A glutamate sits on a helix of the vertebrate signal recognition particle 9 kDa protein (SRP9), its negative charge surrounded by oily leucine, isoleucine and phenylalanine side chains. This mixed surface is the site for a ranked series of variants of an antibody Fv, the paired variable domains of a heavy and a light chain. Every structure and outcome here is a computed prediction, with no experiment to confirm it.

The target sequence: MTYIQNWEEFIKAAEKLCLSEAMKVRVVIKYRHCDGILAMKVTDDVVCLQYKTDQAQDVKKVEKFQNQLMRLMVSRESRSNLMETD

The starting design: VH: QVQLQQSGPRLVRPSQTLSLTCAISGDSVSAIYSLWSWIRQSPSRGLEWLGRTYYFVNWRNDYAVSVKSRITVNPDTSRNQFTLQLNSVTPEDTALYYCARSQIENIFFPPLVFDYWGQGTLVTVSS VL: QSALTQPASVSGSPGQSITISCTGTSSEVGDLDDLNWYQQHPDKAPKVLLYEGSKRPSGVSSRFSGSKSGNTASLTISGLQAEDQADYHCSSETNGGTEVFGGGTKLTVL

Backbone model:
């Protein structure tokens, strides 16, 4: 499992994952203080997409992406954690 | 070429429901990258976006705060159209109503533009 | 209060450059990176001029350009022509996923 280096490639992959109706899409964001790396993971627990950056100007686009994904995929808190086995 | 053709009554009495229809050709109302909006224009308020419908995973709506308690925008996939219903109208709802498409390159970032517009329907709300 | 504020009117003579501003006056409209501009002639629907702040669709003259500084976006029309006389509108998505338009600017070509 590797990081997607290109932001546009990462966004396109994340969109495809959401469109597959994989109803467990979630986002994890970690900030590593020792080297200033912001890492982001988008996953449905089968496919895992990762992006990282050490650039301060990228914080804004990462936050915007997280907000949009949350609005689109997790409309109620119970959906992503309470889905039954297909 | 995408075309949007509006229809609906031009005179509505206060307290009734304003209903308009926008028929789509050259695209599908369920197209993944197309968002379908209603926008109105009046001399006092200029252009005012009212709401939209679009399909991503499921059907979704976004509505302007000023009308959210009264508005419904619905798709109709069988007729390839979408509708506006605005309940409990007053003379303040008198305006030129447009339907419009916006298109996006991905779902996470905002629509690029309103690139195709209907012909406009002047709706008057009066007794 | 509108979340996007435009001057009510601007004017210019043929051949001049003019600028129309669109200012975000509320936290609802972020930093205007996704701001769009429309031209509207009388009795016609608006037509897109610029999107994503400064991108031009095919068929829009390079005389139209966009820029941003702080919370203010600007539309610049260079080489002003009589047919540029129209209403100009800016729009942006709000943080809540809705759309907002500026109040519009009437451009008069003298």
């Amino acid at each position: 499992m590797t990081y997607i280096q290109n932001w546009e490639e990462f966004i396109k992959a994340a969109e495809k994952l959401c469109l597959s109706e994989a109803m467990k899409v979630r986002v994890v964001i970690k900030y590593r203080h020792c080297d200033g790396i912001l890492a982001m993971k988008v996953t449905d627990d089968v496919v895992c997409l990762q992006y990282k950056t050490d650039q301060a100007q990228d914080v804004k686009k990462v936050e915007k992406f997280q907000n949009q994904l949350m609005r689109l995929m997790v409309s109620r808190e119970s959906r992503s954690n309470l889905m039954e086995t297909d | 070429q995408v075309q949007l053709q509006q229809s609906g009554p031009r005179l509505v009495r206060p307290s009734q429901t304003l209903s308009l229809t926008c028929a789509i050709s050259g695209d599908s109302v369920s197209a993944i990258y197309s968002l379908w909006s209603w926008i109105r224009q009046s001399p006092s308020r200029g252009l005012e976006w009212l709401g939209r419908t679009y399909y991503f995973v499921n059907w979704r709506n976004d509505y302007a705060v000023s009308v959210k308690s009264r508005i419904t925008v619905n798709p109709d996939t069988s007729r390839n159209q979408f509708t506006l219903q605005l309940n409990s109208v007053t003379p303040e709802d008198t305006a030129l109503y447009y339907c419009a498409r916006s298109q996006i390159e991905n779902i996470f970032f905002p629509p690029l533009v309103f690139d195709y517009w209907g012909q406009g329907t002047l709706v008057t709300v009066s007794s | 209060q509108s979340a996007l504020t435009q001057p009510a009117s601007v004017s210019g003579s043929p051949g001049q450059s003019i600028t129309i501003s669109c200012t975000g006056t509320s936290s609802e409209v972020g930093d205007l990176d996704d701001l769009n501009w429309y031209q509207q002639h009388p009795d016609k629907a608006p037509k897109v001029l610029l999107y994503e702040g400064s991108k031009r669709p095919s068929g829009v003259s390079s005389r139209f350009s966009g820029s941003k500084s702080g919370n203010t976006a600007s539309l610049t029309i260079s080489g002003l022509q009589a047919e540029d006389q129209a209403d100009y509108h800016c729009s942006s998505e709000t943080n809540g996923g809705t759309e907002v338009f500026g109040g519009g600017t009437k451009l008069t070509v003298l």

Residues are numbered sequentially along each chain, without an antibody numbering scheme. The glutamate is the target's Glu15, and at the start it hydrogen-bonds to heavy-chain Tyr33 and the backbone of heavy-chain Ile107. Heavy-chain Phe108 and Phe109, in the CDR-H3 loop, lie against the nonpolar surface nearby.

## Candidate 1: isoleucine at heavy-chain 108

Isoleucine in place of heavy-chain Phe108 is expected to hurt, so the starting design stays. The phenylalanine ring nestles among the target's Ile11, Ala14, Glu15, Phe65, Leu69 and Leu72, bridging two helices. With isoleucine, the antibody cannot be placed reliably on the target. Isoleucine is also hydrophobic, but its short, branched shape probably cannot span the same space.

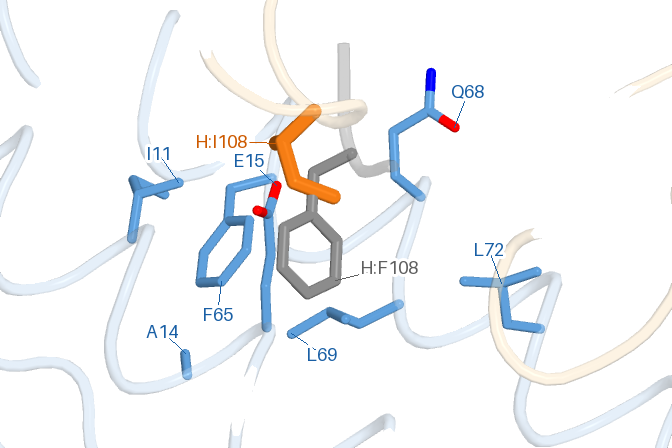
Isoleucine (orange) in place of heavy-chain Phe108 (gray), with target residues in blue, including Ile11, Glu15, Phe65 and Leu72. The close-ups each come from a single predicted structure, whose polar contacts are dashed; the text goes by what most predictions agree on, which may be fewer bonds.

## Candidate 2: methionine at heavy-chain 108

Methionine in place of heavy-chain Phe108 is also expected to hurt, and is set aside. Again the ring's well-defined seat gives way to an uncertain pose, leaving no new contacts to interpret. Methionine reaches farther than isoleucine, which suggests that length alone cannot replace a broad, rigid ring.

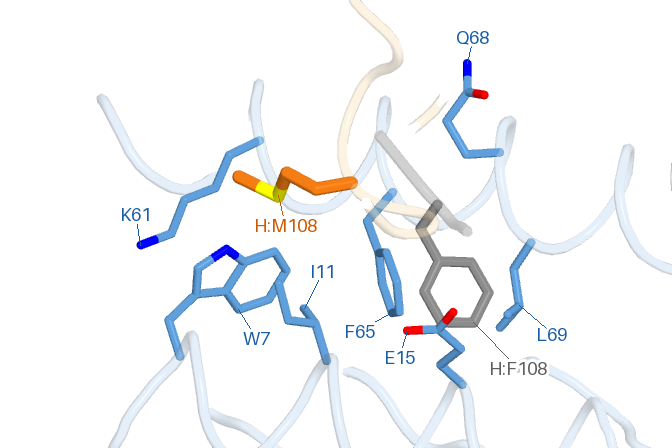
Methionine in place of heavy-chain Phe108, with target residues including Trp7, Ile11, Glu15 and Phe65.

## Candidate 3: lysine at heavy-chain 33

With lysine in place of heavy-chain Tyr33, little difference is expected. The tyrosine, in CDR-H1, leans on the target's Glu15 and hydrogen-bonds to it, while lysine forms a salt bridge with the same residue. The charge pair may simply repay what is lost with the ring. Tyrosine stays.

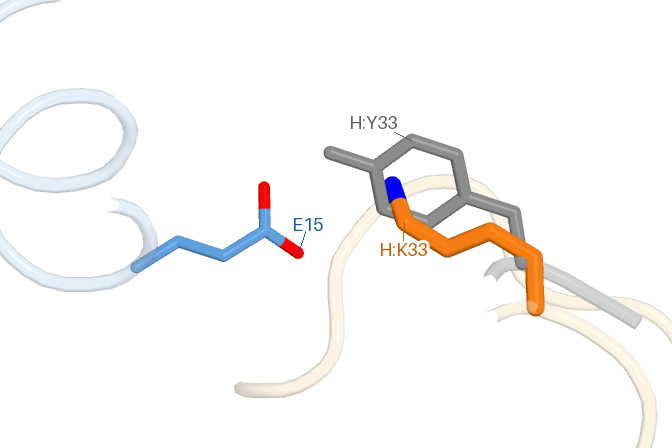
Lysine in place of heavy-chain Tyr33, beside the target's Glu15.

## Candidate 4: tryptophan at heavy-chain 54

Tryptophan in place of heavy-chain Tyr54 is expected to neither help nor hurt. This CDR-H2 tyrosine only grazes the target's Arg71 and Leu72, whereas the larger ring rests against Leu72. The pose shifts, and the backbone of heavy-chain Ile107 gains a hydrogen bond to the target's Gln68. The contacts do not explain why these additions bring no advantage, and the change is not kept.

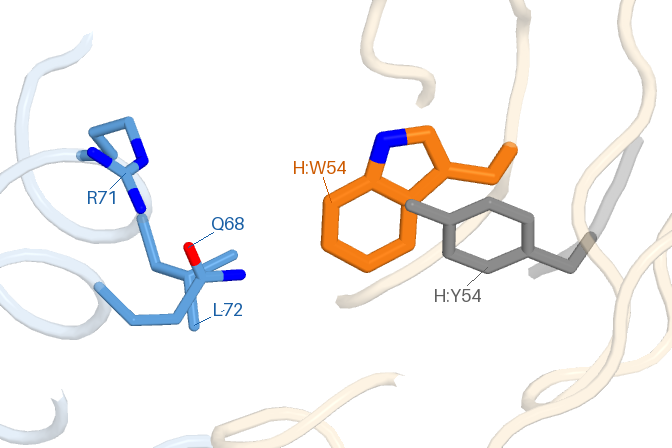
Tryptophan in place of heavy-chain Tyr54, with the target's Gln68, Arg71 and Leu72.

## Candidate 5: tryptophan at heavy-chain 108

Putting tryptophan in place of heavy-chain Phe108 is expected to leave things about level. Tryptophan occupies the same pocket on the target, adding Cys18 and Gln68, giving up Leu72 and donating a hydrogen bond to the backbone of Ile11. Nearby, heavy-chain Phe109 picks up the target's Lys61, while heavy-chain Asn106 leaves Ile11.

Taken with isoleucine and methionine, this suggests that the pocket prefers a large aromatic ring. The starting design, with phenylalanine, remains the best design so far.

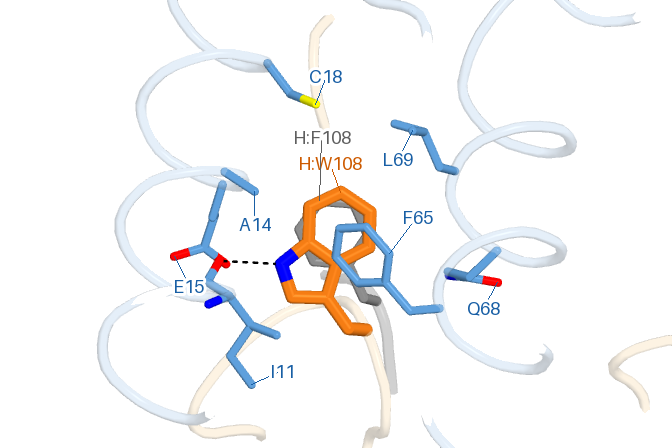
Tryptophan in place of heavy-chain Phe108, among target residues including Ile11, Cys18, Phe65 and Gln68.

## Candidate 6: glycine at heavy-chain 113, isoleucine at light-chain 95

Glycine in place of heavy-chain Val113, together with isoleucine in place of light-chain Asn95, is expected to help a great deal. Neither original residue holds a steady contact with the target, nor does the new glycine in CDR-H3. The isoleucine, in CDR-L3, lies against the target's Lys60 and Glu63, and its backbone hydrogen-bonds to Asn67. Charged side chains have hydrocarbon stems, which can make good partners for a nonpolar residue.

The antibody also shifts. New hydrogen bonds link heavy-chain Arg60, Asn106 and the Ile107 backbone to the target's Arg71 backbone, Glu15 and Gln68, respectively. Heavy-chain Ile32, Asn106 and Phe109 lose their respective contacts with the target's Leu19, Ile11 and Trp7. This candidate alone cannot divide the credit between its changes, and both are carried forward.

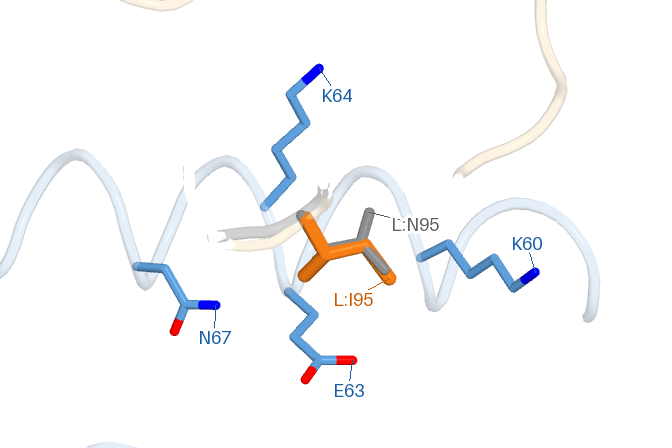
Isoleucine in place of light-chain Asn95, with the old binder laid onto the new pose beside the target's Lys60, Glu63, Lys64 and Asn67.

## Candidate 7: glutamine at light-chain 96

Glutamine in place of light-chain Gly96 is expected to be roughly neutral. Either residue hydrogen-bonds to the target's Arg71 through its backbone, so the side chain appears to add little. Neighboring light-chain Ile95 loses touch with the target's Lys60 at no evident cost. The best design so far keeps its glycine.

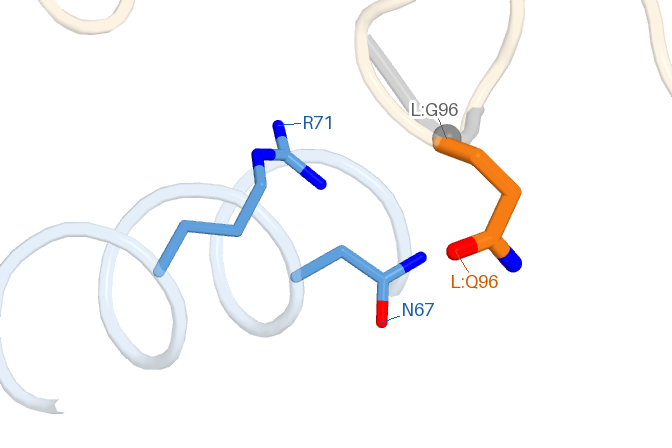
Glutamine in place of light-chain Gly96, with the target's Asn67 and Arg71.

## Candidate 8: histidine at heavy-chain 33, methionine at 108

This candidate pairs histidine in place of heavy-chain Tyr33 with methionine in place of heavy-chain Phe108, and it is expected to hurt badly. Beforehand, the tyrosine hydrogen-bonds to the target's Glu15 and the phenylalanine fills the adjacent pocket. Afterward, no trustworthy arrangement of the complex emerges. Methionine is already unfavorable alone in the starting design, making it a plausible contributor, but histidine's share is unknown. Neither change is kept.

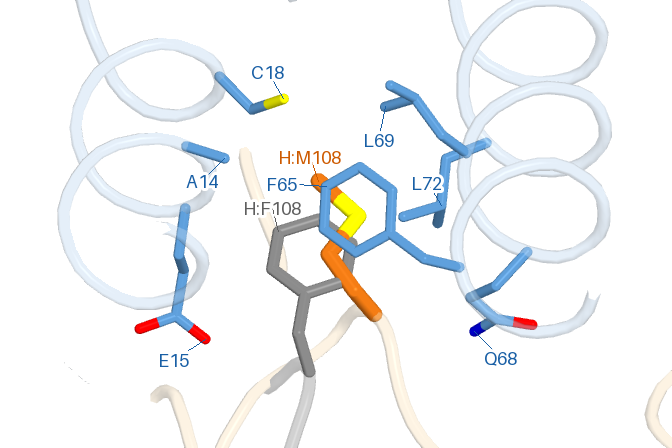
Methionine in place of heavy-chain Phe108, with target residues including Glu15, Cys18, Phe65 and Leu72.

## Candidate 9: glutamate at heavy-chain 110

Glutamate in place of heavy-chain Pro110 is expected to hurt. The CDR-H3 proline only brushes the target's Lys64, and glutamate forms a salt bridge with it. However, light-chain Glu93 loses its own salt bridge and packing with that lysine. Heavy-chain Phe56 also leaves the target's Glu15, while heavy-chain Ile32 regains Leu19.

The new charge pair seems to displace an existing one, and removing proline may loosen the loop as well. Proline stays.

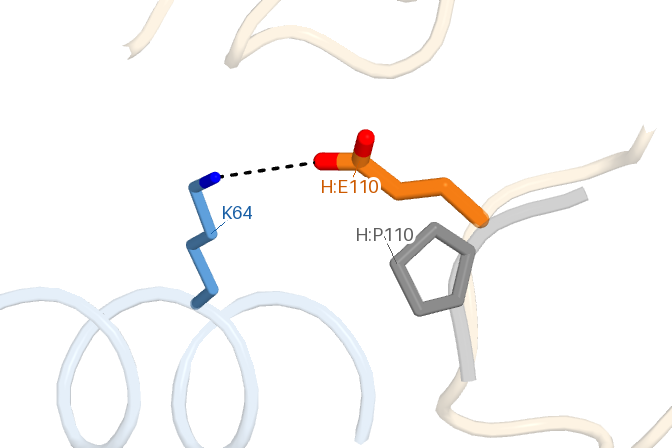
Glutamate in place of heavy-chain Pro110, beside the target's Lys64.

## Candidate 10: leucine at heavy-chain 60

Leucine in place of heavy-chain Arg60 is expected to help, and gives the new best design so far. The CDR-H2 arginine lies against the target's Leu72 and hydrogen-bonds to the backbones of Arg71 and Leu72. Leucine gives up those bonds but keeps the nonpolar contact.

Along the loop, heavy-chain Val57 now meets the target's Arg76, and heavy-chain Asn58 hydrogen-bonds to the backbone of the target's Ser75. Heavy-chain Ile107 trades packing against the target's Leu72 for Gln68. A compact hydrophobic side chain may suit Leu72 while letting the loop settle along the helix.

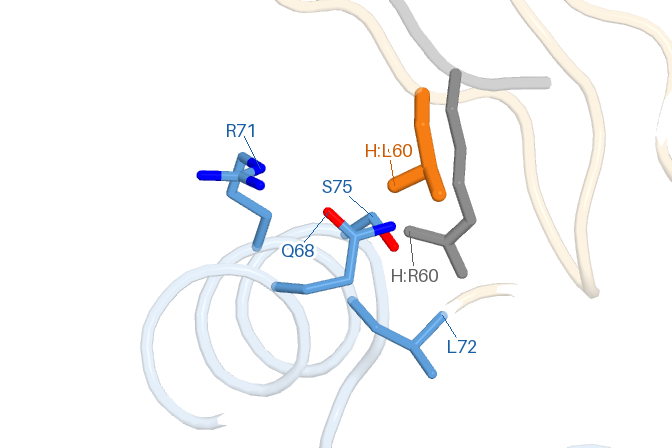
Leucine in place of heavy-chain Arg60, with the target's Gln68, Arg71, Leu72 and Ser75.

## Candidate 11: aspartate at heavy-chain 57, valine at 106

Together, aspartate in place of heavy-chain Val57 and valine in place of heavy-chain Asn106 are expected to hurt severely, and both are dropped. In the best design so far, Val57 touches the target's Leu19 and Arg76, while Asn106 sits against the target's Glu15 and hydrogen-bonds to it. The candidate's pose is too uncertain to read. One change puts a charge beside a leucine and the other removes a glutamate's polar partner, so either or both could be responsible.

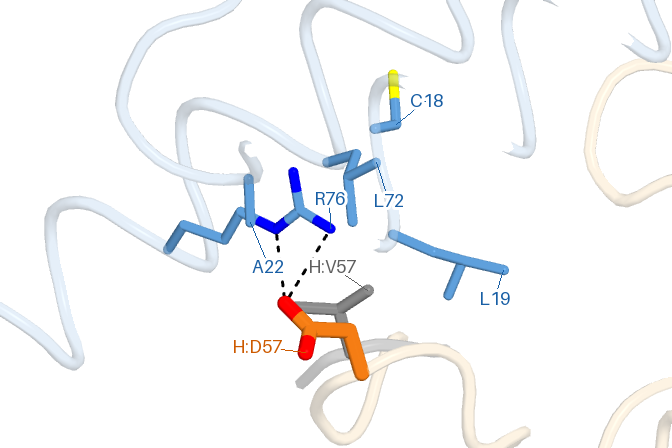
Aspartate in place of heavy-chain Val57, with target residues including Leu19, Ala22 and Arg76.

## Candidate 12: serine at heavy-chain 109

Serine in place of heavy-chain Phe109 is expected to help, and is carried forward. At this stage the phenylalanine lies across the target's Glu8, Ile11 and Lys12, whereas serine makes only glancing contact with Glu8 and Ile11.

Heavy-chain Asn106 moves its hydrogen bond from the target's Glu15 to the Ile11 backbone. Heavy-chain Asn58 exchanges its bond to the target's Ser75 for a bond and packing with Arg79, and heavy-chain Ile107 loses its packing against the target's Gln68. A bulky ring may be an awkward fit on this partly charged rim, with a small polar residue leaving the loops freer to adjust.

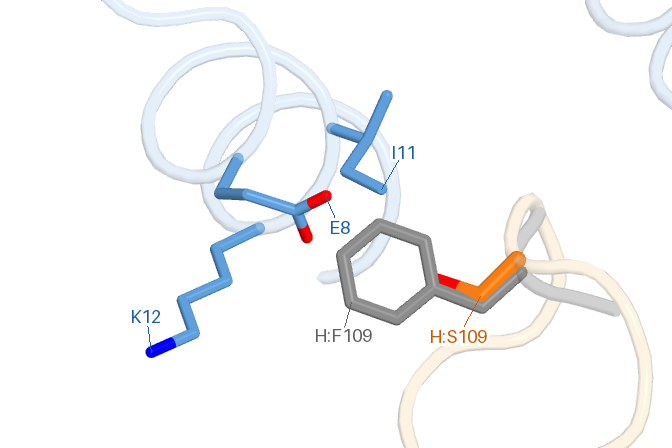
Serine in place of heavy-chain Phe109, with the target's Glu8, Ile11 and Lys12.

## Candidate 13: asparagine at light-chain 95

Restoring asparagine in place of light-chain Ile95 is expected to hurt. Isoleucine spans the target's Lys60, Glu63 and Lys64, with a backbone hydrogen bond to Asn67, while asparagine retains only Lys64. The backbone of light-chain Val29 also loses its bond to the target's Lys60, and heavy-chain Ile107 parts from the target's Leu72.

Because heavy-chain Gly113 is still present, this comparison isolates a contribution from the isoleucine, probably through its fit against the stems of those charged residues. Isoleucine stays.

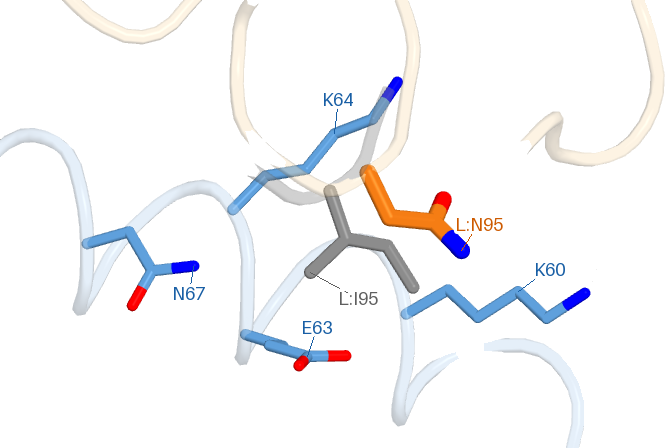
Asparagine in place of light-chain Ile95, with the target's Lys60, Glu63, Lys64 and Asn67.

## Candidate 14: tryptophan at heavy-chain 109

Tryptophan in place of heavy-chain Ser109 is expected to hurt, so serine remains. Where serine skims the target's Glu8 and Ile11, tryptophan presses against Trp7 and Ile11. The added contact does not account for the result, but both aromatic residues tried here trail serine, suggesting that bulk carries a cost at this position.

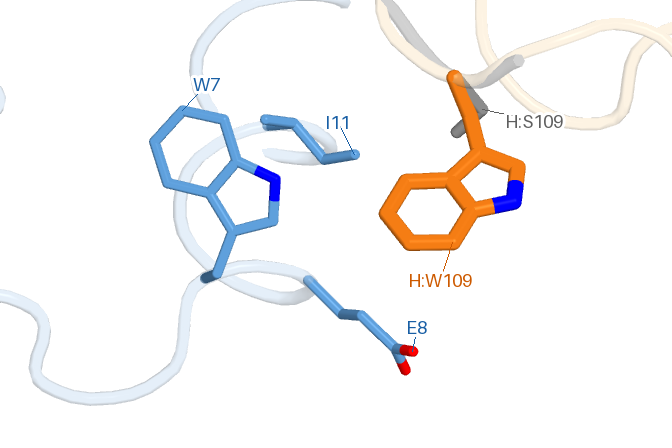
Tryptophan in place of heavy-chain Ser109, with the target's Trp7, Glu8 and Ile11.

## Candidate 15: lysine at heavy-chain 56

With lysine in place of heavy-chain Phe56, the change is expected to hurt greatly and is not kept. The CDR-H2 ring covers the target's Glu15, Leu19 and Leu72, while lysine hardly reaches Leu19 and forms no salt bridge with Glu15.

The pose shifts, bringing heavy-chain Ile32 and Ile107 against the target's Leu19 and heavy-chain Val57 against Ala22. Heavy-chain Leu60 comes off the target's Leu72, and heavy-chain Asn58 and Asn106 lose their hydrogen bonds to the target's Arg79 and Ile11 backbone. A flexible, charged side chain is probably a poor cover for these leucines.

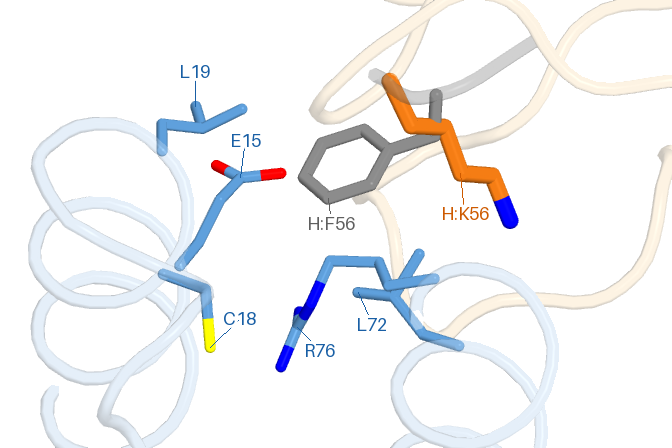
Lysine in place of heavy-chain Phe56, with target residues including Glu15, Leu19 and Leu72.

## The best design overall

Candidate 12 leads the series, ranking far above the start with a confidently predicted interface. It differs from the start by heavy-chain Leu60, Ser109 and Gly113 and light-chain Ile95.

Its sequence: VH: QVQLQQSGPRLVRPSQTLSLTCAISGDSVSAIYSLWSWIRQSPSRGLEWLGRTYYFVNWLNDYAVSVKSRITVNPDTSRNQFTLQLNSVTPEDTALYYCARSQIENIFSPPLGFDYWGQGTLVTVSS VL: QSALTQPASVSGSPGQSITISCTGTSSEVGDLDDLNWYQQHPDKAPKVLLYEGSKRPSGVSSRFSGSKSGNTASLTISGLQAEDQADYHCSSETIGGTEVFGGGTKLTVL

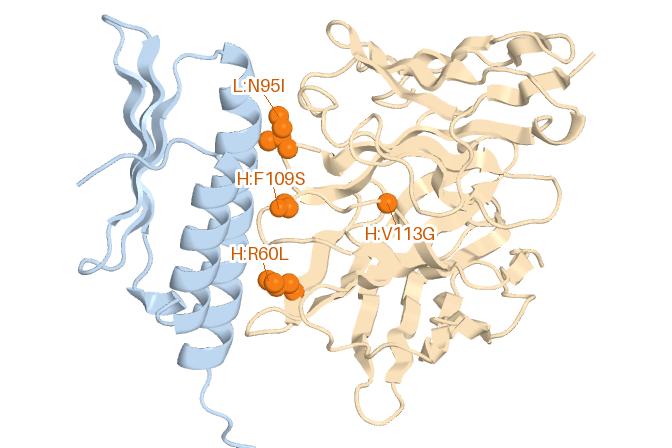
The whole final complex, with the target in pale blue, the binder in pale orange and the side chains that differ from the start as orange spheres.

## What SRP9 wants from a binder

The predictions favor an aromatic ring at heavy-chain 108, filling the pocket between the target's helices. Phenylalanine and tryptophan fare about equally there, while isoleucine and methionine fall short. Beside it, they favor nonpolar cover for the target's Leu19 and Leu72, supplied by heavy-chain Phe56, Val57 and Leu60. The target's Glu15 takes a polar partner at heavy-chain 33, where tyrosine or lysine serves, and a backbone hydrogen bond from heavy-chain Ile107.

Toward the edges, the favored design lays light-chain Ile95 along the target's Lys60, Glu63 and Lys64. Light-chain Glu93 and heavy-chain Asp62 form salt bridges with the target's Lys64 and Arg71, and heavy-chain Asn58 hydrogen-bonds to its Arg79, though no candidate varies these residues. The value of heavy-chain Gly113 alone also remains unknown.

The predictions favor small, polar serine over a large ring at heavy-chain 109. They argue against lysine at heavy-chain 56, against combining aspartate at heavy-chain 57 with valine at 106, and against trading heavy-chain Pro110 for a glutamate that reaches a target lysine already paired with the light chain.